Nanobody replacements against a polymerase nucleotidyl transferase domain-containing protein

The surface that the nanobody covered on its target, a polymerase nucleotidyl transferase domain-containing protein, consisted mainly of one face of a helix and the neighboring C-terminal strand and tail. It combined hydrophobic side chains with several glutamates and lysines.

Target sequence: MPVRSLNSSVLKWPDKEAAVLSLLEWTKEIVKNRDDIVKVGYFGSYARGDWGVGSDLDIIVIVKKSEIPFDKRSAEWDTEGISVPVDLLVYTEEEYENMKTSNSGFCRAIEKEVEWIYPY

Starting nanobody: QVQLQESGGGLVAAGGSLRLSCAASGNTSGILAIGWYRQAPGKERELVASILRNGRTSYADSVKGRFTISRDNAKNTVYLAMASLKPEDTAVYYCAAYSANPDYPPGDPDWLEIYWGQGTQVTVSS

This is the structural model for those sequences.
Amino acid sequence: MPVRSLNSSVLKWPDKEAAVLSLLEWTKEIVKNRDDIVKVGYFGSYARGDWGVGSDLDIIVIVKKSEIPFDKRSAEWDTEGISVPVDLLVYTEEEYENMKTSNSGFCRAIEKEVEWIYPY
Amino acid sequence: QVQLQESGGGLVAAGGSLRLSCAASGNTSGILAIGWYRQAPGKERELVASILRNGRTSYADSVKGRFTISRDNAKNTVYLAMASLKPEDTAVYYCAAYSANPDYPPGDPDWLEIYWGQGTQVTVSS
């Protein structure tokens, strides 16, 4: 369902400087429309504070389950409400827990810098 | 619930400075971000600056280098220092708090609430 620019308190984001605020609003919308969201956070340059021109917002979403292969999941998500280009990672809860148990270098890097915004 | 009170607006000559304050009260532990917005007559409300819980700040291009957002956690107050003011900066300035609402359980779609102050007028004379 399309979201009109006038039906929420913050419907339209004027520039890339509002990336994280637009992510908060986006997260409110996806949680409103889905009951399978476990966690949402951002990492990478926006979490470290060293982003520059052209930087993508790196978002991680944990869902309960998914029948879609990992490498195709991000295409199923509408991120147009976020004010900058998005690199979206979608893990199932089981997948993310398995990565944490294996202590992968990637998982350790994410856990070090991720800012979880949902649930707070 | 979060209550916000803006102050510091007024009339200032072009090139001048003002400092706006946004004092937060109520249940402020869930605040994830505070933003300053402005709305000029006949225009839509626009984001001017924001500060995240982790301290990271962002600015609209139109105010970069002239405005500074900062926070005093001891006072639960966010400031917008405005320098080199231009007539184009004339607007009502609002603060908004993006807060996780502790009265809602995790998973509730209303977990995030946006609370608005009443606004403070800034007028920059040419």
């Amino acid at each position: 369902m399309p979201v009109r620019s006038l039906n929420s308190s913050v419907l339209k984001w004027p520039d890339k400087e509002a990336a994280v605020l637009s992510l908060l609003e986006w997260t409110k919308e996806i949680v409103k429309n889905r009951d399978d969201i476990v966690k949402v956070g951002y990492f990478g340059s926006y979490a470290r504070g060293d982003w520059g021109v052209g930087s993508d917002l790196d978002i991680i979403v944990i869902v309960k389950k998914s029948e879609i292969p990992f490498d195709k999941r991000s295409a199923e998500w509408d991120t147009e409400g976020i004010s900058v280009p998005v690199d979206l990672l979608v893990y199932t809860e089981e997948e993310y827990e398995n990565m944490k148990t294996s202590n992968s270098g990637f998982c350790r890097a994410i856990e070090k810098e991720v800012e979880w915004i949902y649930p707070y | 619930q979060v209550q916000l009170q803006e102050s510091g607006g007024g009339l200032v000559a072009a090139g001048g400075s003002l400092r706006l304050s946004c004092a937060a009260s109520g249940n402020t532990s869930g605040i994830l971000a505070i933003g300053w917005y402005r709305q000029a007559p006949g225009k839509e409300r626009e984001l001017v600056a924001s500060i995240l819980r982790n301290g990271r700040t962002s600015y609209a291009d139109s105010v970069k280098g002239r405005f500074t957002i900062s926070r005093d956690n001891a006072k639960n107050t966010v400031y917008l220092a405005m320098a080199s003011l231009k007539p184009e900066d004339t607007a009502v300035y609002y603060c908004a708090a993006y807060s996780a609402n502790p009265d809602y359980p995790p998973g509730d779609p209303d977990w995030l609430e946006i609370y608005w102050g009443q606004g403070t007028q800034v007028t920059v004379s040419s």

All structures and binding effects described here were computed, and none was measured. Residues are numbered sequentially along each chain, without an antibody numbering scheme.

At the start, binder L32, L47, L52 and Y98 lay over the helix around target V20, L21 and L24. Binder W111 rested against target T27, V31 and Y118, and all three CDR loops reached the target's last residue, Y120. Each round modified the running best, initially this starting design.

Round 1. Binding-wise, the G30S variant was predicted to be essentially unchanged. The CDR1 glycine had only grazed target Y120, and serine found no lasting partner for its added hydroxyl. The starting design remained the running best.

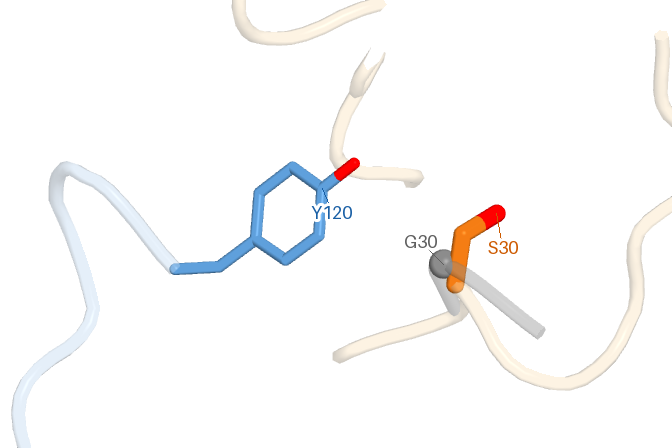
G30S beside target Y120, with the old side chain in gray, the new one in orange and target residues in blue. Here and below, any dashes link polar atoms that lie close in one sampled model; the description keeps to bonds found in a majority of the models.

Round 2. The modeled interaction between the target and the L32M/N54K variant benefited. In CDR1, methionine kept leucine's contacts with target L24 and Y120 and also reached I117. In CDR2, lysine lay against target E115, as asparagine had, and added a salt bridge. The binder's framework also gained contacts with target S9 and W13. Either the longer hydrophobic chain or the charge pair might have helped, but the round did not separate them. Both replacements were carried forward.

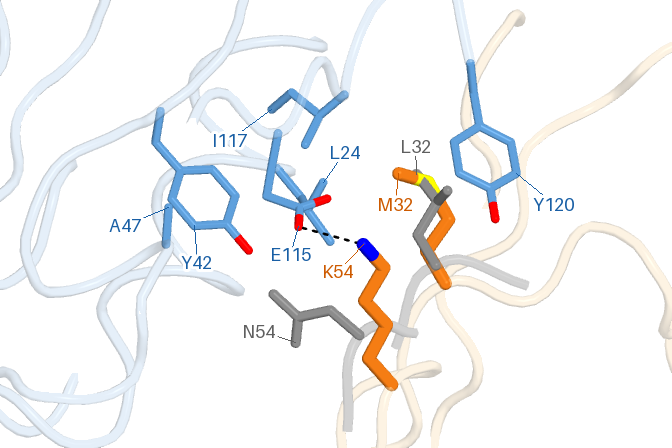
L32M/N54K with target L24, Y42, E115, I117 and Y120.

Round 3. What was modeled here was R53L/R56G, and it appeared to impair binding severely. These CDR2 arginines had made hydrogen bonds to the target, R53 with Y120 and R56 with the backbone of G49. Neither leucine nor glycine has a side-chain donor, which may explain why the variant could not be placed reliably on the target. The share of each replacement was unknown, and neither was kept.

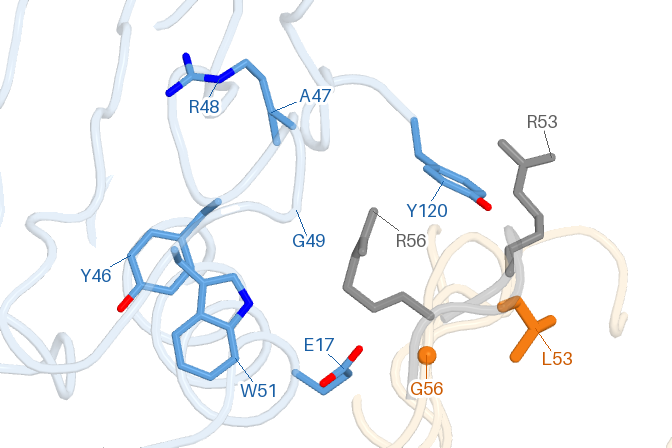
R53L/R56G with target A47, R48, G49 and Y120.

Round 4. With K54N/W111F, the predicted affinity for the target fell sharply. Binder K54 had paired with target E115, while W111 in CDR3 had spanned target T27, K28, V31, I117 and Y118. No dependable binding arrangement emerged for the variant. Phenylalanine's smaller ring may have failed to bridge the helix and strand, although this round alone could not exclude the lost lysine as the cause. The running best stood.

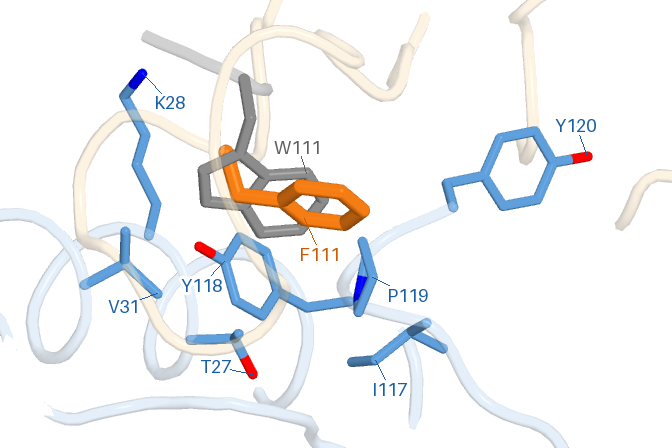
W111F, laid onto the earlier design's pose, among target T27, K28, V31, I117 and Y118.

Round 5. Following D110W, the complex with the target was computed to be less stable. The CDR3 aspartate had been in marginal contact with target K28, and tryptophan made no consistent contact. The binder shifted, separating its M32 from target I117 and its Y37 from target S9 and V10. A small acid probably suited the nearby lysine better than a bulky neutral ring did. D110 was retained.

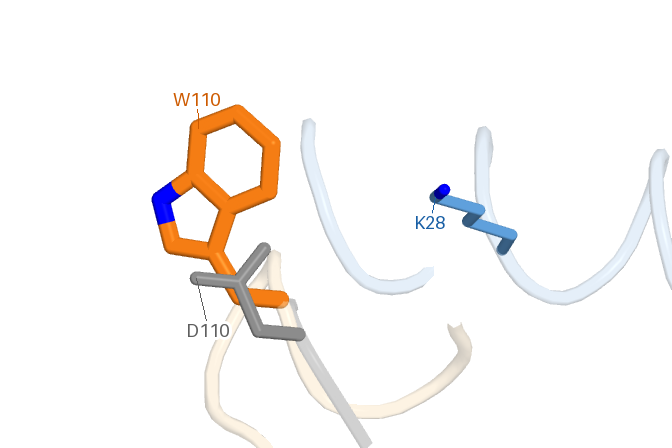
D110W near target K28.

Round 6. In terms of binding, the A100V variant was predicted to be impaired. Both residues at this CDR3 position rested on target Y120, while framework contacts with target S9, V10 and L11 were rearranged. Branched valine may have nudged the binder in a space better suited to alanine, but the contacts gave no clear explanation. Alanine stayed.

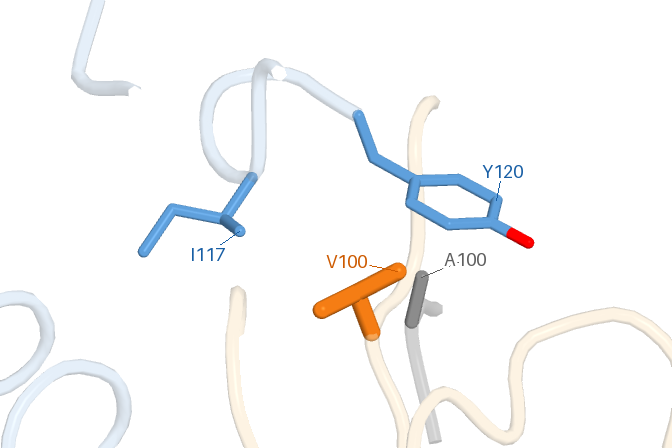
A100V beside target I117 and Y120.

Round 7. The computed interaction between the target and the K54F variant suffered badly. Phenylalanine could not reproduce lysine's salt bridge to target E115, and the binder's placement became uncertain. A large nonpolar ring was probably a poor neighbor for a carboxylate, which favors water or polar partners. The replacement was dropped.

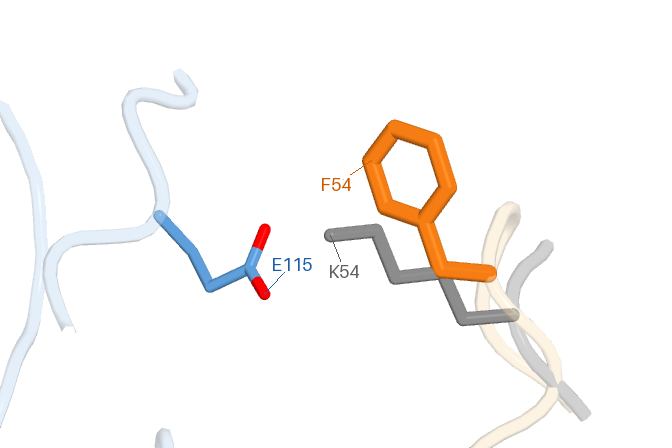
K54F beside target E115.

Round 8. The replacement modeled in this case was P109E, and it appeared to enhance binding. The CDR3 proline had touched target K32 and made a backbone hydrogen bond to target K28, whereas glutamate held no persistent contact. Framework contacts with target S9 and V10 also disappeared, so the contacts did not explain the gain. Longer-range attraction to the lysines or a more flexible loop might have contributed. P109E joined the running best.

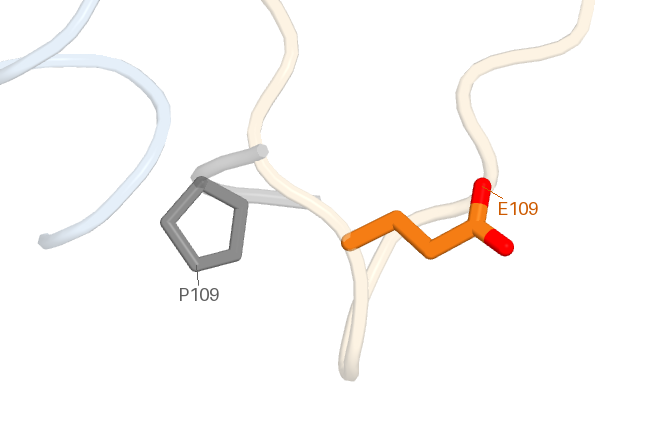
P109E, with the old binder laid onto the new pose and no target residue close enough to draw.

Round 9. With S29A/A33F, the binder's expected affinity fell steeply. Both CDR1 residues had made only glancing contact, S29 with target Y120 and A33 with target L21 and L24. The variant yielded no trustworthy complex. Phenylalanine may have been too large for the space against the helix, though the loss of the serine hydroxyl was not tested separately. Both replacements were discarded.

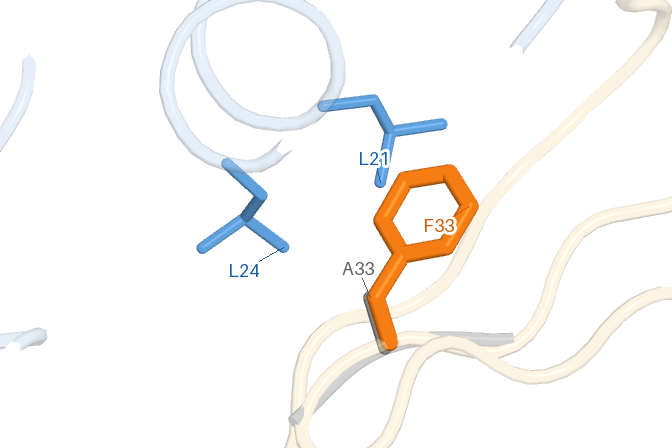
A33F, laid onto the earlier design's pose, beside target L21 and L24.

Round 10. Following Y98I/I114L, the modeled complex was far less stable. In CDR3, Y98 had covered target L21, L24 and E25, and I114 had also touched that glutamate. The variant's position was too uncertain to assign new contacts. Losing a broad aromatic face on the helix seemed the likelier cause, but the altered branching at binder position 114 could also have mattered. The running best did not change.

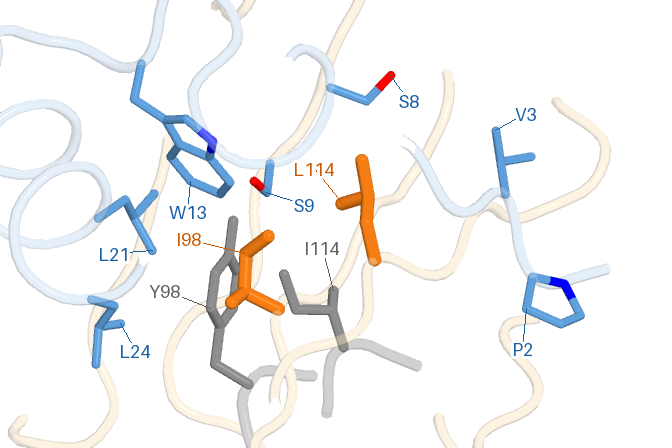
Y98I/I114L with target residues including S9, W13, L21 and L24.

Round 11. Binding-wise, the K54N variant was predicted to be improved. Asparagine stayed against target E115 and exchanged the salt bridge for a hydrogen bond, while binder R53 lost its hydrogen bond to target Y120. A short polar amide apparently fitted here better than either lysine or phenylalanine. This reversion was carried forward. It pointed to W111F as the damaging replacement in round 4 and cast doubt on lysine's contribution in round 2, although both rounds had preceded P109E.

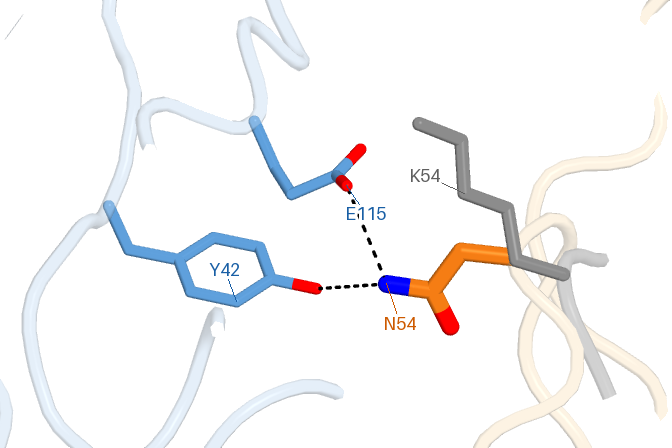
K54N beside target Y42 and E115.

Round 12. The predicted interaction between the target and the D108S variant was largely unaffected. Neither aspartate nor serine at this CDR3 position engaged the target consistently, suggesting that this particular charge mattered little. The running best kept D108.

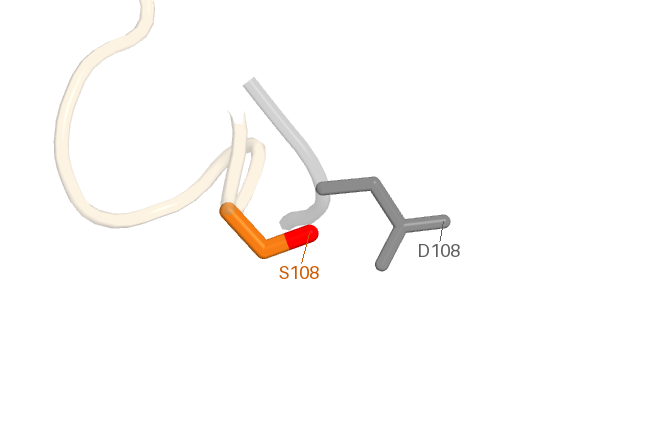
D108S, with no target residue near enough to be shown.

Round 13. What was modeled next was G30R/M32L, and it appeared to strengthen binding. Arginine lay against target Y120, which glycine had only brushed. The restored leucine held target L24 and Y120 but gave up methionine's contact with I117. Binder R53 no longer rested on target Y120, and binder E44 left target K12. The arginine contact or leucine's more compact shape could have helped, and neither was isolated. The pair entered the running best.

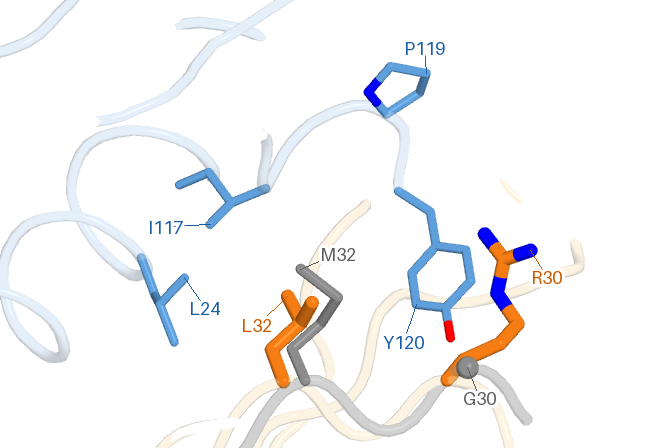
G30R/M32L with target L24, I117, P119 and Y120.

Round 14. With L32P, the computed affinity fell by a wide margin. Proline still touched target L24 and Y120. Elsewhere, binder R53 lost its hydrogen bond to the backbone of target W116, and binder Y104 gained one to the backbone of target K32. These changes hardly accounted for so large a drop. Proline's constrained ring and missing backbone NH may have strained CDR1. Leucine was retained.

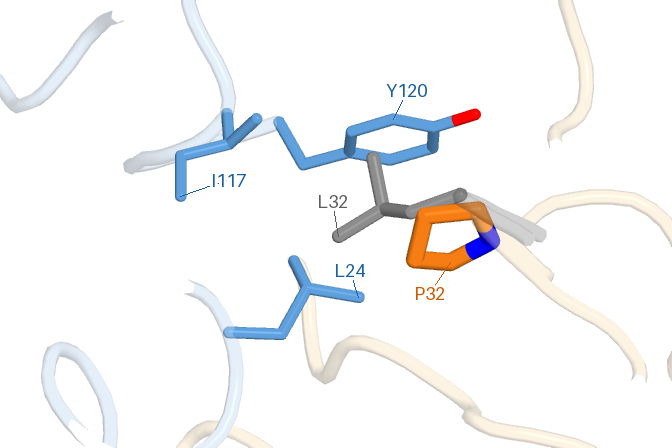
L32P among target L24, I117 and Y120.

Round 15. Following L32W, the complex was predicted to be much less stable. Tryptophan kept the contact with target L24 but met W116 and I117 instead of Y120. The binder moved, breaking the hydrogen bonds from its R53 and N54 to target W116 and E115, and its L47 left target A18. The large indole probably fitted only by displacing the surrounding interface. The running best stood.

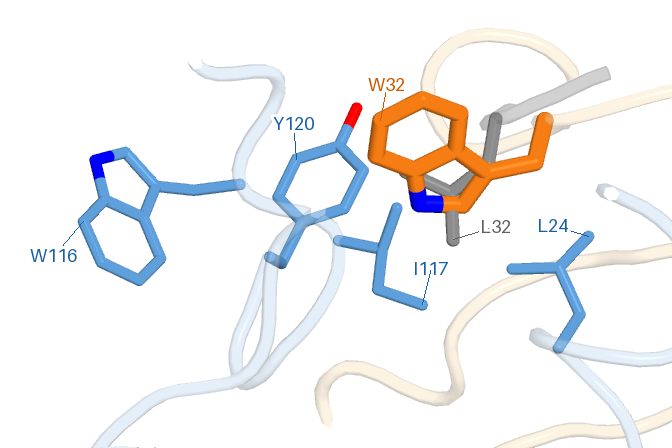
L32W among target L24, W116, I117 and Y120.

Round 16. In predicted binding, the R30I variant was about unchanged. Isoleucine lost arginine's contact with target Y120, while binder P102 gained one. Binder L47 left target A18, and binder N54 lost its hydrogen bond to target E115. Arginine thus seemed dispensable, which argued against crediting its contact alone for round 13. The running best kept R30.

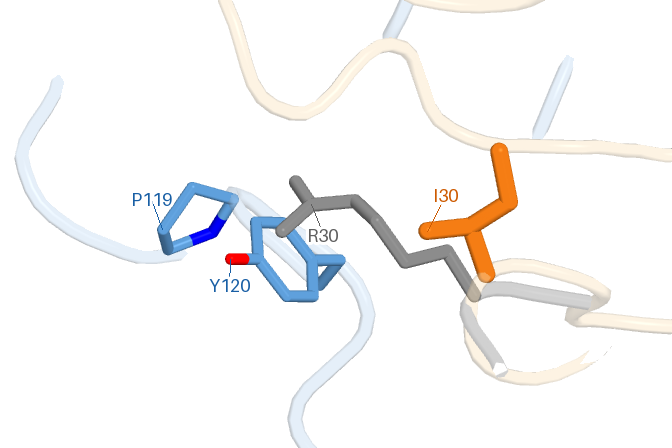
R30I near target P119 and Y120.

Round 17. The modeled interaction between the target and the S29V/L52V variant was essentially unaffected. Binder residue 29 hydrogen-bonded to target Y120 through its backbone, which valine could do as well as serine. In CDR2, the shorter V52 still reached target V20. The preserved contacts were consistent with the outcome, and the pair was not adopted.

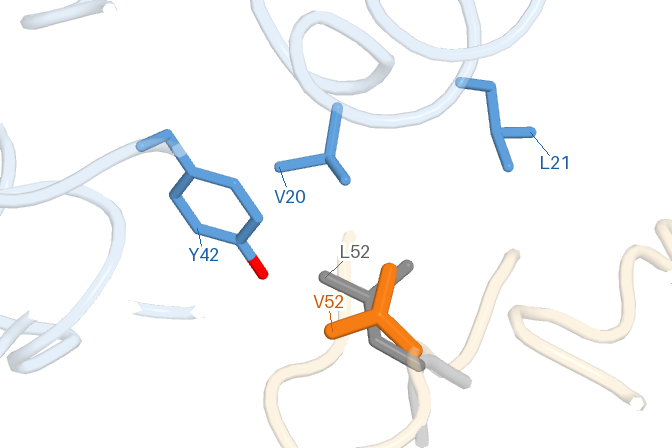
L52V beside target V20, L21 and Y42.

Round 18. The pair modeled here was L32Y/Y98W, and it appeared to impair binding. Binder Y32 kept target L24 and traded Y120 for I117, hydrogen-bonding to its backbone. Binder W98 stayed on target L21 and L24 and added a hydrogen bond to E25. Meanwhile, binder Y104 lost its packing and hydrogen bond with target V31 and bonded to target Y118 instead. One or both larger rings may have disturbed CDR3 enough to outweigh the new bonds. Neither was kept.

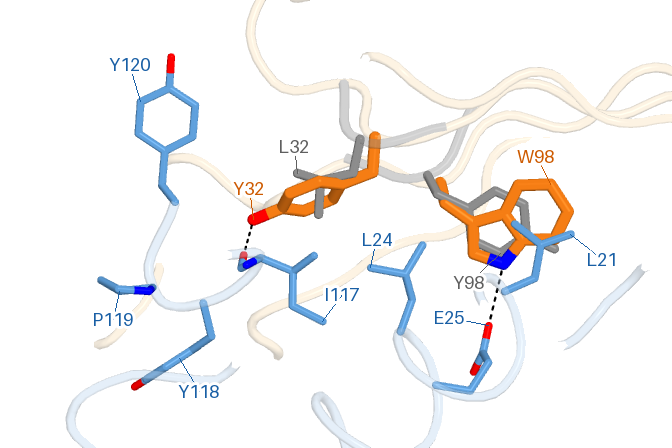
L32Y/Y98W with target L21, L24, E25, I117, Y118 and Y120.

The best design overall came from round 13 and was predicted to bind far better than the start. Because positions 32 and 54 had reverted, it differed only by G30R/P109E.

Final nanobody: QVQLQESGGGLVAAGGSLRLSCAASGNTSRILAIGWYRQAPGKERELVASILRNGRTSYADSVKGRFTISRDNAKNTVYLAMASLKPEDTAVYYCAAYSANPDYPPGDEDWLEIYWGQGTQVTVSS

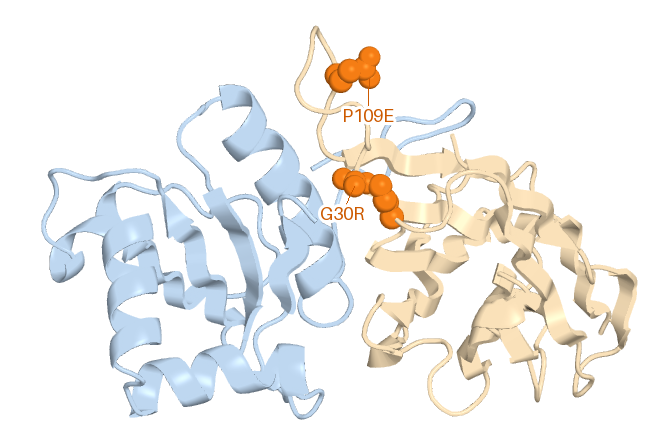
The whole final complex, with the target in pale blue, the binder in pale orange and the G30R/P109E side chains as orange spheres.

For this target, the predictions favored a closely fitted hydrophobic center: binder L32 on target L24 and Y120, binder Y98 on target L21 and L24, and binder W111 across the helix and C-terminal strand. Binder position 32 did best with a medium-sized nonpolar chain, and position 100 preferred alanine to valine. The case for binder Y98, W111 and a small residue at 33 rested on paired replacements.

Around that center, the predictions favored polar partners. These were binder N54 at target E115, the binder R53 and R56 pair donating hydrogen bonds to the target backbone, and acids at binder positions 109 and 110, the latter forming salt bridges with target K28 and K32 in the final model. Binder positions 29, 30, 52 and 108 tolerated some variation. The changes to avoid, by these predictions, were proline or large rings at binder position 32, phenylalanine at 54, tryptophan at 110, and removal of both CDR2 arginines.